The binder covered a mixed surface of strands, loops and helices on the thioesterase domain-containing protein from Halioxenophilus aromaticivorans, where hydrophobic side chains lay among charged residues and exposed backbone groups.

Target sequence: MVVGVVEDWFSEALNWSFQEMHLEHKLGVPTVSIECQFQSACRIGDTIDFSLTLAHLGNSSCTVHIVAQCQDRPVFDTKNILVLTELSAEALVSRPFPESYREKMKPYLEG

The starting design was a three-helix minibinder of 87 residues: SAYEQLLNLLELRKNIFLSFLSKAKEYFFEEDKKFVEEKMEEIRKAFDEAFKIFEKTDKKDLLVSYDAWYEANEKALKAIRKIFQPQ

The predicted pose of the binder on its target:
Amino acid sequence: MVVGVVEDWFSEALNWSFQEMHLEHKLGVPTVSIECQFQSACRIGDTIDFSLTLAHLGNSSCTVHIVAQCQDRPVFDTKNILVLTELSAEALVSRPFPESYREKMKPYLEG
Amino acid sequence: SAYEQLLNLLELRKNIFLSFLSKAKEYFFEEDKKFVEEKMEEIRKAFDEAFKIFEKTDKKDLLVSYDAWYEANEKALKAIRKIFQPQ
């Protein structure tokens, strides 16, 4: 779900689907680091609400902060570092976020 | 190549889902842990199927490889939703 929340965010908030990114633009946003902290137990059947913010927005990377809550009780949170990466034959090469997408990302910054 | 990058993303995505659920399982009540394990196995199988398709597919047939990647991702998300948003 955490990865699905990120993918949905790209599609819905940024209007930039992973399919378009991968096949048409030859780009990807691999997660290069993930931290998660689990706060409390949950049960199958609990309704979990997810919220997404950006803890950091760099030139070619961002840190996505996802908080999962059950009725205002924190269940877990994650911080995922994503790098916009050119899909090339030889090596992963980072690329700056295009300005139009960067502008759509800025409202999600924390603080 | 795009094929090799998709293959790397397939491996990374599998590891992210399984590592997350492995940790998350310890925060479920004992009677629910078996269900989480069952969904993890569904995810593992979905990605294993996609890896087999990647192995059999001509690297120039990126649409076939992408469809396999997309299908595995969708199966994994469906399994995760049954854990956290079962509706």

Binder helix 1 ran past target L92, P30, V3, F76 and F38. The following loop and helix 2 met the target loop from A41 to I44, while helix 3 reached target H22, M1 and G4. All structures and binding outcomes here were computational estimates, and none was measured.

## Variant 1: I80T

Binder I80, in helix 3, rested against target M1. With the smaller, more polar threonine there, the variant ranked better and became the working design. T80 still touched M1, and binder F29 gained a backbone hydrogen bond with target C42. The local contact did not explain the gain, which may have come from small adjustments elsewhere.

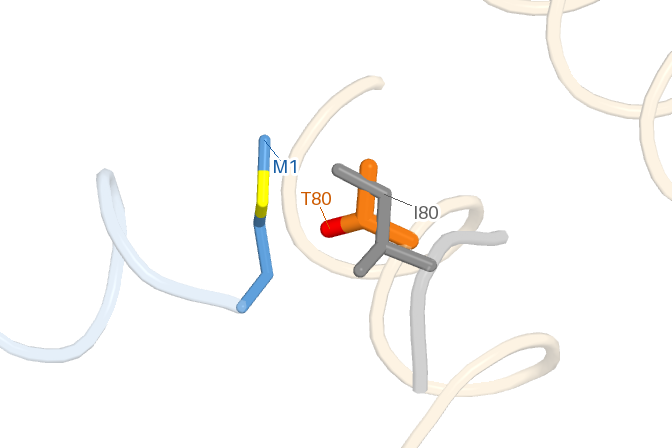
I80T beside target M1, with the old side chain in gray, the new one in orange and the target in blue. Only one of the repeated predictions is pictured each time, with dashes for its possible hydrogen bonds; the text counts only contacts that most of the models share.

## Variant 2: I16L and L77N

In helix 1, I16 lay against target T31 and I34; in helix 3, L77 only grazed target V3, G4 and E7. Together the swaps were expected to enhance affinity, and both were kept. L16 retained its neighbors and added target V3, while N77 hydrogen-bonded to E7. A reshaped hydrophobe and an amide facing a carboxylate were both plausible contributors, but their effects could not be separated.

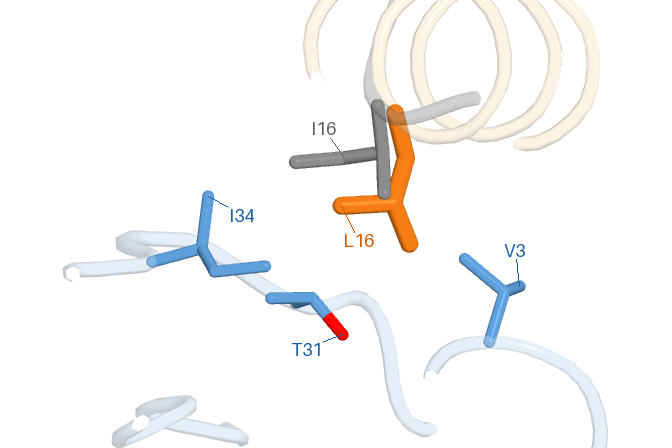
I16L with target V3, T31 and I34.

## Variant 3: F35V and N73H

F35 in helix 2 had covered target I44, and N73 in helix 3 had hydrogen-bonded to target E7. This pair of swaps ranked far worse and was dropped. V35 still reached I44, but H73 lost the bond and merely brushed target V3. Either the thinner cover over I44 or the missing polar contact could have been responsible.

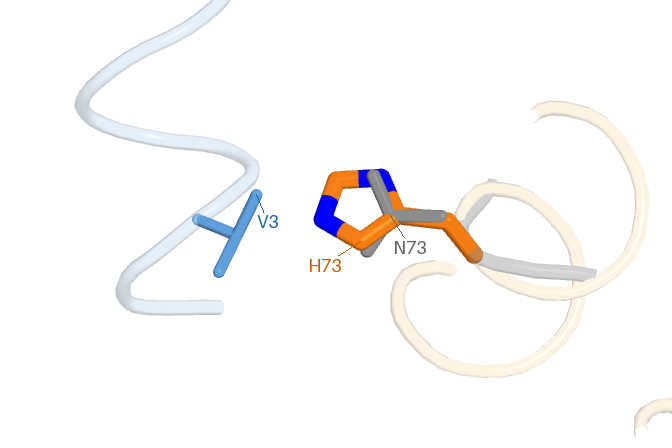
N73H near target V3, with the old binder laid onto the new pose.

## Variant 4: Y66F

This swap removed the hydroxyl from Y66, a helix 3 residue that hydrogen-bonded to the backbone of target Q19 and nestled against Q19, H22 and L23. It was expected to reduce affinity sharply, so tyrosine stayed. F66 touched target H22 and L87 without a hydrogen bond. The hydroxyl probably helped locate the ring against this target helix.

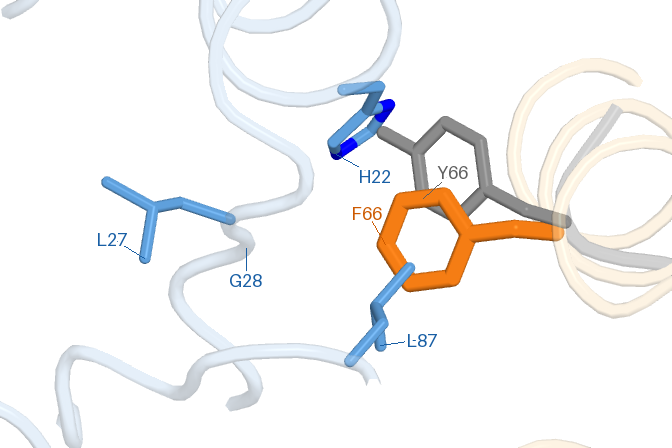
Y66F among target H22, L27, G28 and L87, with the old binder overlaid on the new pose.

## Variant 5: Q5A and F29L

Q5, early in helix 1, contacted target L87 and hydrogen-bonded to the backbone of A89 and E90. Binder loop residue F29 lay against target A41 and R43 and shared a backbone hydrogen bond with C42. Swapping both left the ranking about the same, and neither swap was kept. A5 retained only target L87, and L29 only R43. The binder's tail also rearranged its backbone bonds to target I48, so the lost contacts were perhaps either minor or compensated.

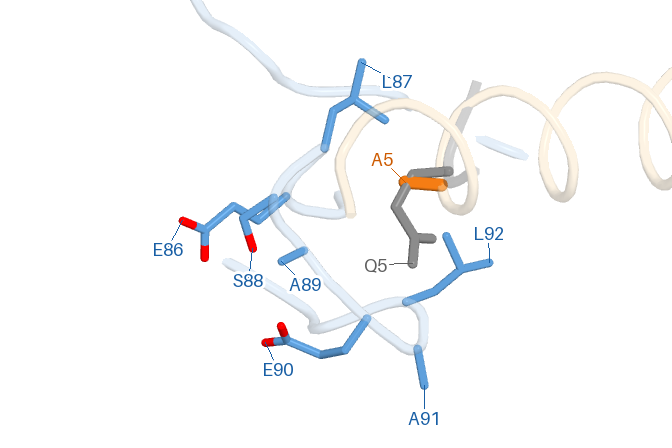
Q5A alongside target residues E86 through L92.

## Variant 6: R13N

R13 in helix 1 formed a salt bridge with target E7. Shortening it to a neutral asparagine was expected to hurt considerably, and the working design was unchanged. N13 found no stable partner, and the binder shifted on the target. In this setting, asparagine apparently offered nothing to replace the charge pair.

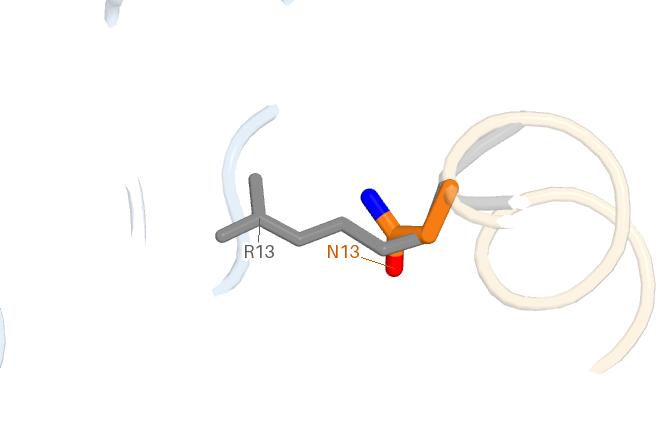
R13N with the old binder laid onto the new pose and no target residue close enough to draw.

## Variant 7: R13F and F20I

Two helix 1 residues changed: R13, the partner of target E7, and F20, which sat against target V2 and F76. The variant ranked far worse and was discarded. Its placement on the target was too uncertain for new contacts to be read. Losing the charge, losing the ring at position 20, or both might have unsettled the helix.

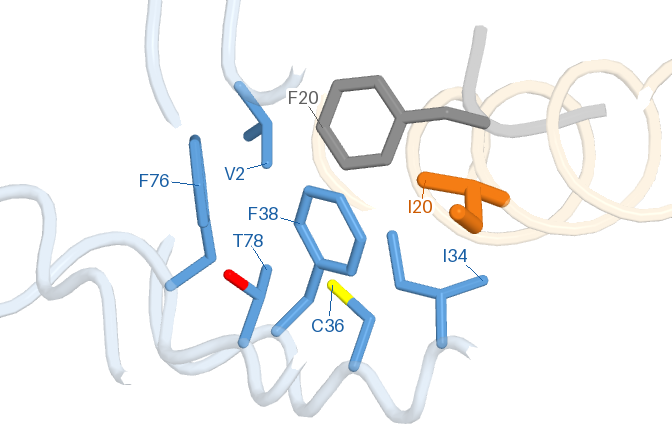
F20I with target V2, I34, C36, F38, F76 and T78.

## Variant 8: Y27H and N73M

Y27, at the end of helix 1, leaned on target F38 and made a backbone hydrogen bond with C42; binder N73 bonded to target E7. A large loss of affinity was expected from these swaps, and neither was adopted. H27 preserved both contacts, but M73 had no lasting partner, and the salt bridge from binder R13 to E7 also disappeared. As in variant 3, disruption around E7 was a possible cause, although neither variant changed N73 alone.

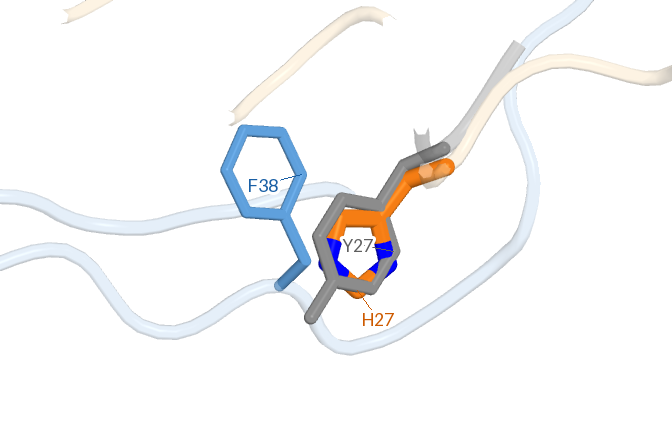
Y27H next to target F38.

## Variant 9: L62P

L62, near the start of helix 3, had no consistent contact with the target. Proline there ranked better and entered the working design. P62 only skimmed target A89, but the pose shifted: binder A2 gained contacts with target A89 and E90, including a backbone hydrogen bond to E90, while binder Q5 lost its bonds to that loop. Proline restricts the backbone and is often tolerated where a helix begins, so it may have acted by reseating the binder.

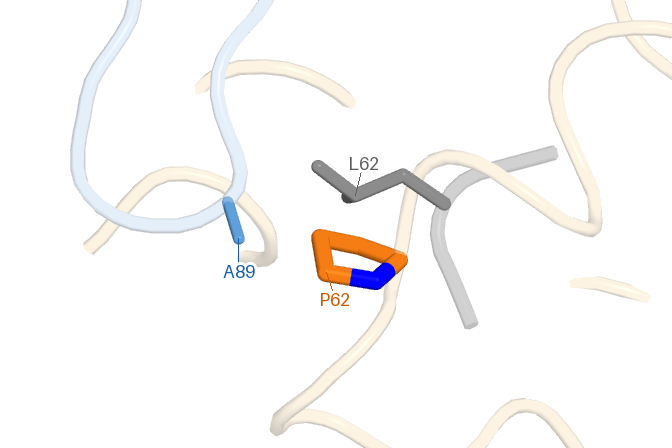
L62P near target A89, with the old binder superimposed on the new pose.

## Variant 10: N15G

N15 in helix 1 lacked a stable target partner. Replacing it with glycine was expected neither to help nor to hurt, and the swap was set aside. G15 likewise stayed clear of the target. Glycine tends to destabilize helices, but no such cost showed in the ranking.

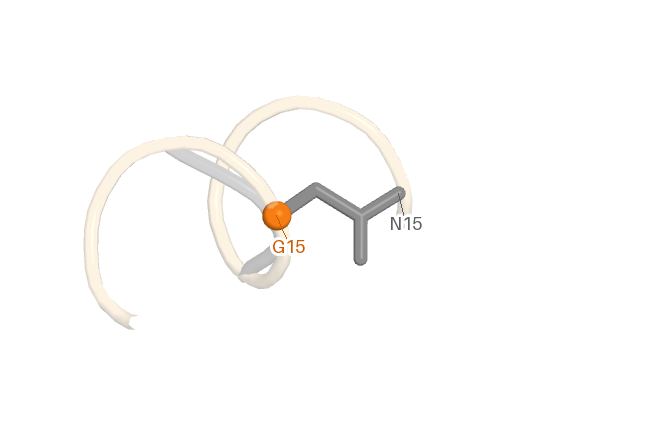
N15G, with no target residue near enough to be shown.

## Variant 11: F28M

Binder loop residue F28 spanned target C42, R43 and I44. The methionine variant ranked about level with the working design and was not retained. M28 touched only I44, and binder Y27 lost its backbone bond to C42. However, binder F29 and I83 picked up contacts with target C42 and I44, respectively, perhaps making up the difference.

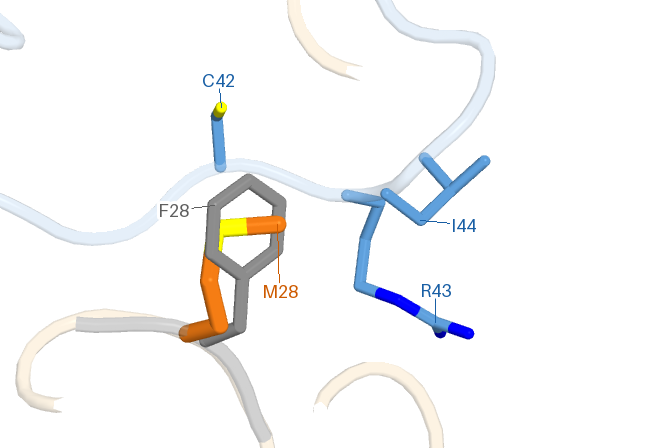
F28M with target C42, R43 and I44.

## Variant 12: Y27F

Binder Y27 still rested on target F38, with its backbone bonded to C42. Removing its hydroxyl left predicted affinity essentially unchanged, and the working design kept tyrosine. F27 made the same contacts, suggesting that the ring and backbone did the work here.

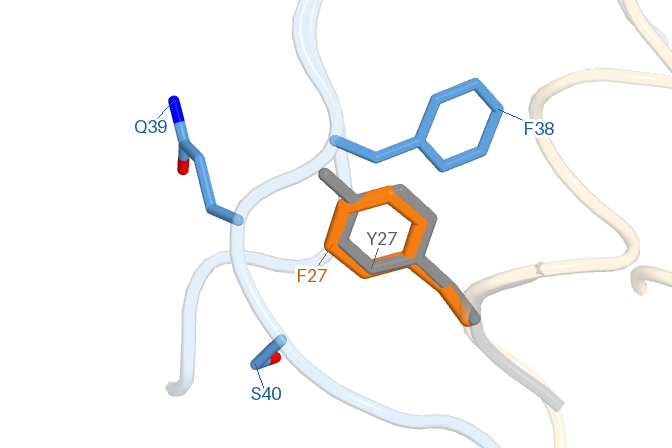
Y27F beside target F38, Q39 and S40.

## Variant 13: L16M and P62E

Binder L16 now touched target M1, T31 and I34, while binder P62 grazed target A89. The double swap ranked worse and was rejected. M16 contacted target V3 and T31 but no longer M1 or I34, and E62 formed a salt bridge with target K26. Binder A2 lost its hold on target A89 and E90. The new charge pair seemingly could not offset altered packing at position 16, the loss of proline, or both.

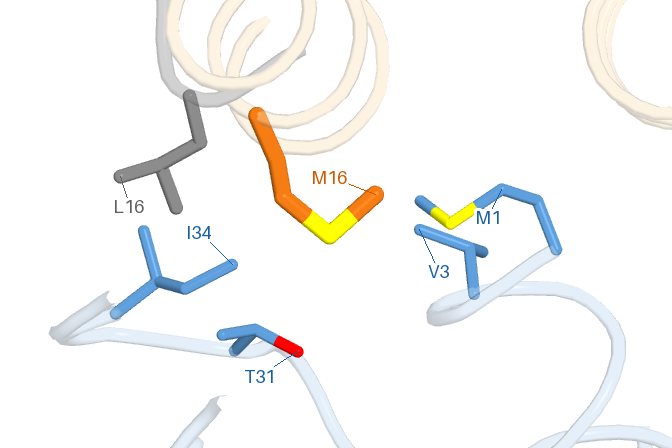
L16M among target M1, V3, T31 and I34.

## Variant 14: R81H

Late in helix 3, R81 lay against target V3 and hydrogen-bonded to its backbone. Histidine was expected to reduce affinity greatly, so arginine remained. H81 made similar contacts with target M1 instead, while binder R13 and L16 lost touch with M1. The shorter side chain may have favored a poorer arrangement of the target's N-terminus.

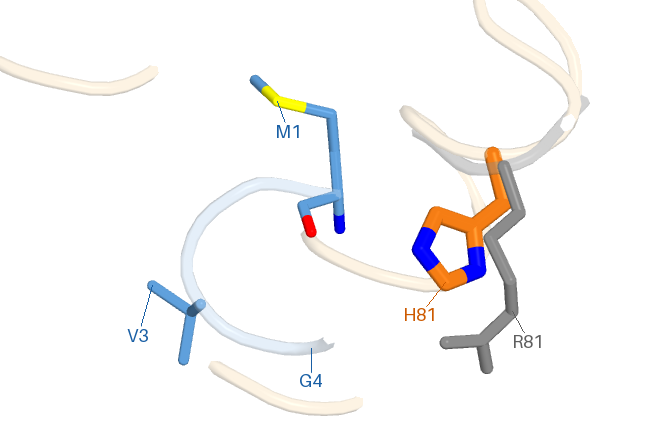
R81H with target M1, V3 and G4.

## Variant 15: R13N and Y27F

At this stage binder R13 touched target M1, paired with E7 and hydrogen-bonded to T31. Binder Y27 had its usual contacts with target F38 and C42. The combination ranked better, and both swaps were carried forward. N13 hydrogen-bonded to the backbone of target T31, and F27 added target S40 to its contacts. Binder L16 also gained target V32, and binder F20 gained target V2.

Y27F alone had been neutral on this same working design, which pointed to R13N or its interplay with F27. Yet R13N had ranked far worse in variant 6, which lacked both P62 and F27. The shift that accompanied proline may have brought the T31 backbone within reach of a short amide.

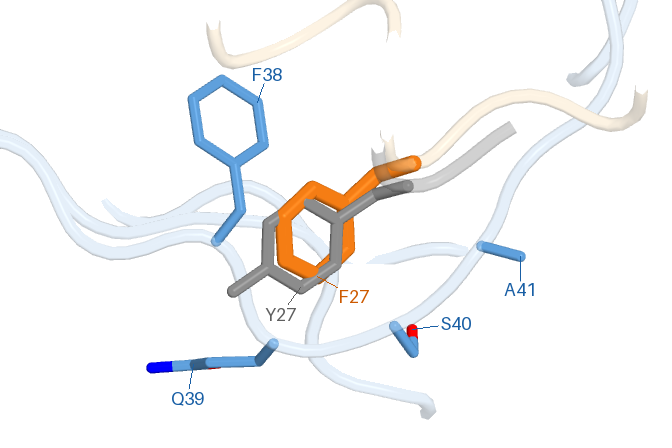
Y27F with target F38, Q39, S40 and A41.

## Variant 16: Q5N

Binder Q5 now sat against target L92 and hydrogen-bonded to its backbone. Shortening it to asparagine made no appreciable difference to the ranking, and glutamine stayed. N5 kept both interactions, so either amide seemed to fit. Elsewhere, binder N77 lost its bond to target E7 with no evident net cost.

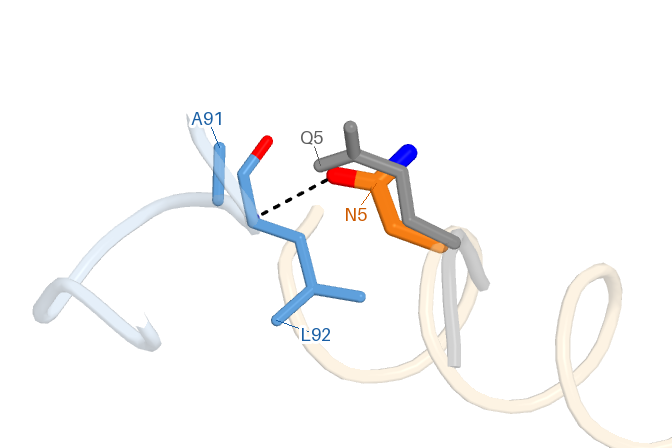
Q5N beside target A91 and L92.

## The final design

Variant 15 was the best overall and ranked far better than the start. It carried R13N, I16L, Y27F, L62P, L77N and I80T.

Final sequence: SAYEQLLNLLELNKNLFLSFLSKAKEFFFEEDKKFVEEKMEEIRKAFDEAFKIFEKTDKKDPLVSYDAWYEANEKANKATRKIFQPQ

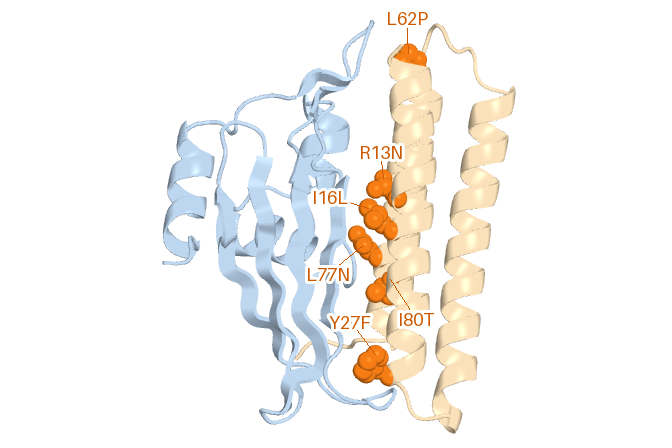
The whole final complex, with the target in pale blue, the binder in pale orange and side chains that differ from the start as orange spheres.

## What this target wanted

The predictions favored a hydrophobic face on helix 1, with binder L16 against target T31, V32 and I34, and aromatic rings at binder positions 20 and 27 around target F38. Binder F28, F29 and F35 covered the target's A41 to I44 loop, while acidic E31 and D32 on the binder, neither of which was varied, paired with target R43.

Along helix 3, they favored proline at 62, tyrosine at 66 beside target H22, threonine at 80 and arginine at 81, which ended in a salt bridge with target D8. Asparagines at 73 and 77 were supported only by paired swaps. Binder positions 5, 15, 28 and 29 tolerated the changes tried.

The predictions argued against removing the Y66 hydroxyl or replacing R81 with histidine and, less certainly, against replacing binder F20 or N73. Position 13 appeared to need a polar side chain with a partner in reach: arginine for target E7 in the earlier pose, or asparagine for the target T31 backbone in the later one. A swap that ranked poorly in one pose was therefore worth revisiting once the binder had moved.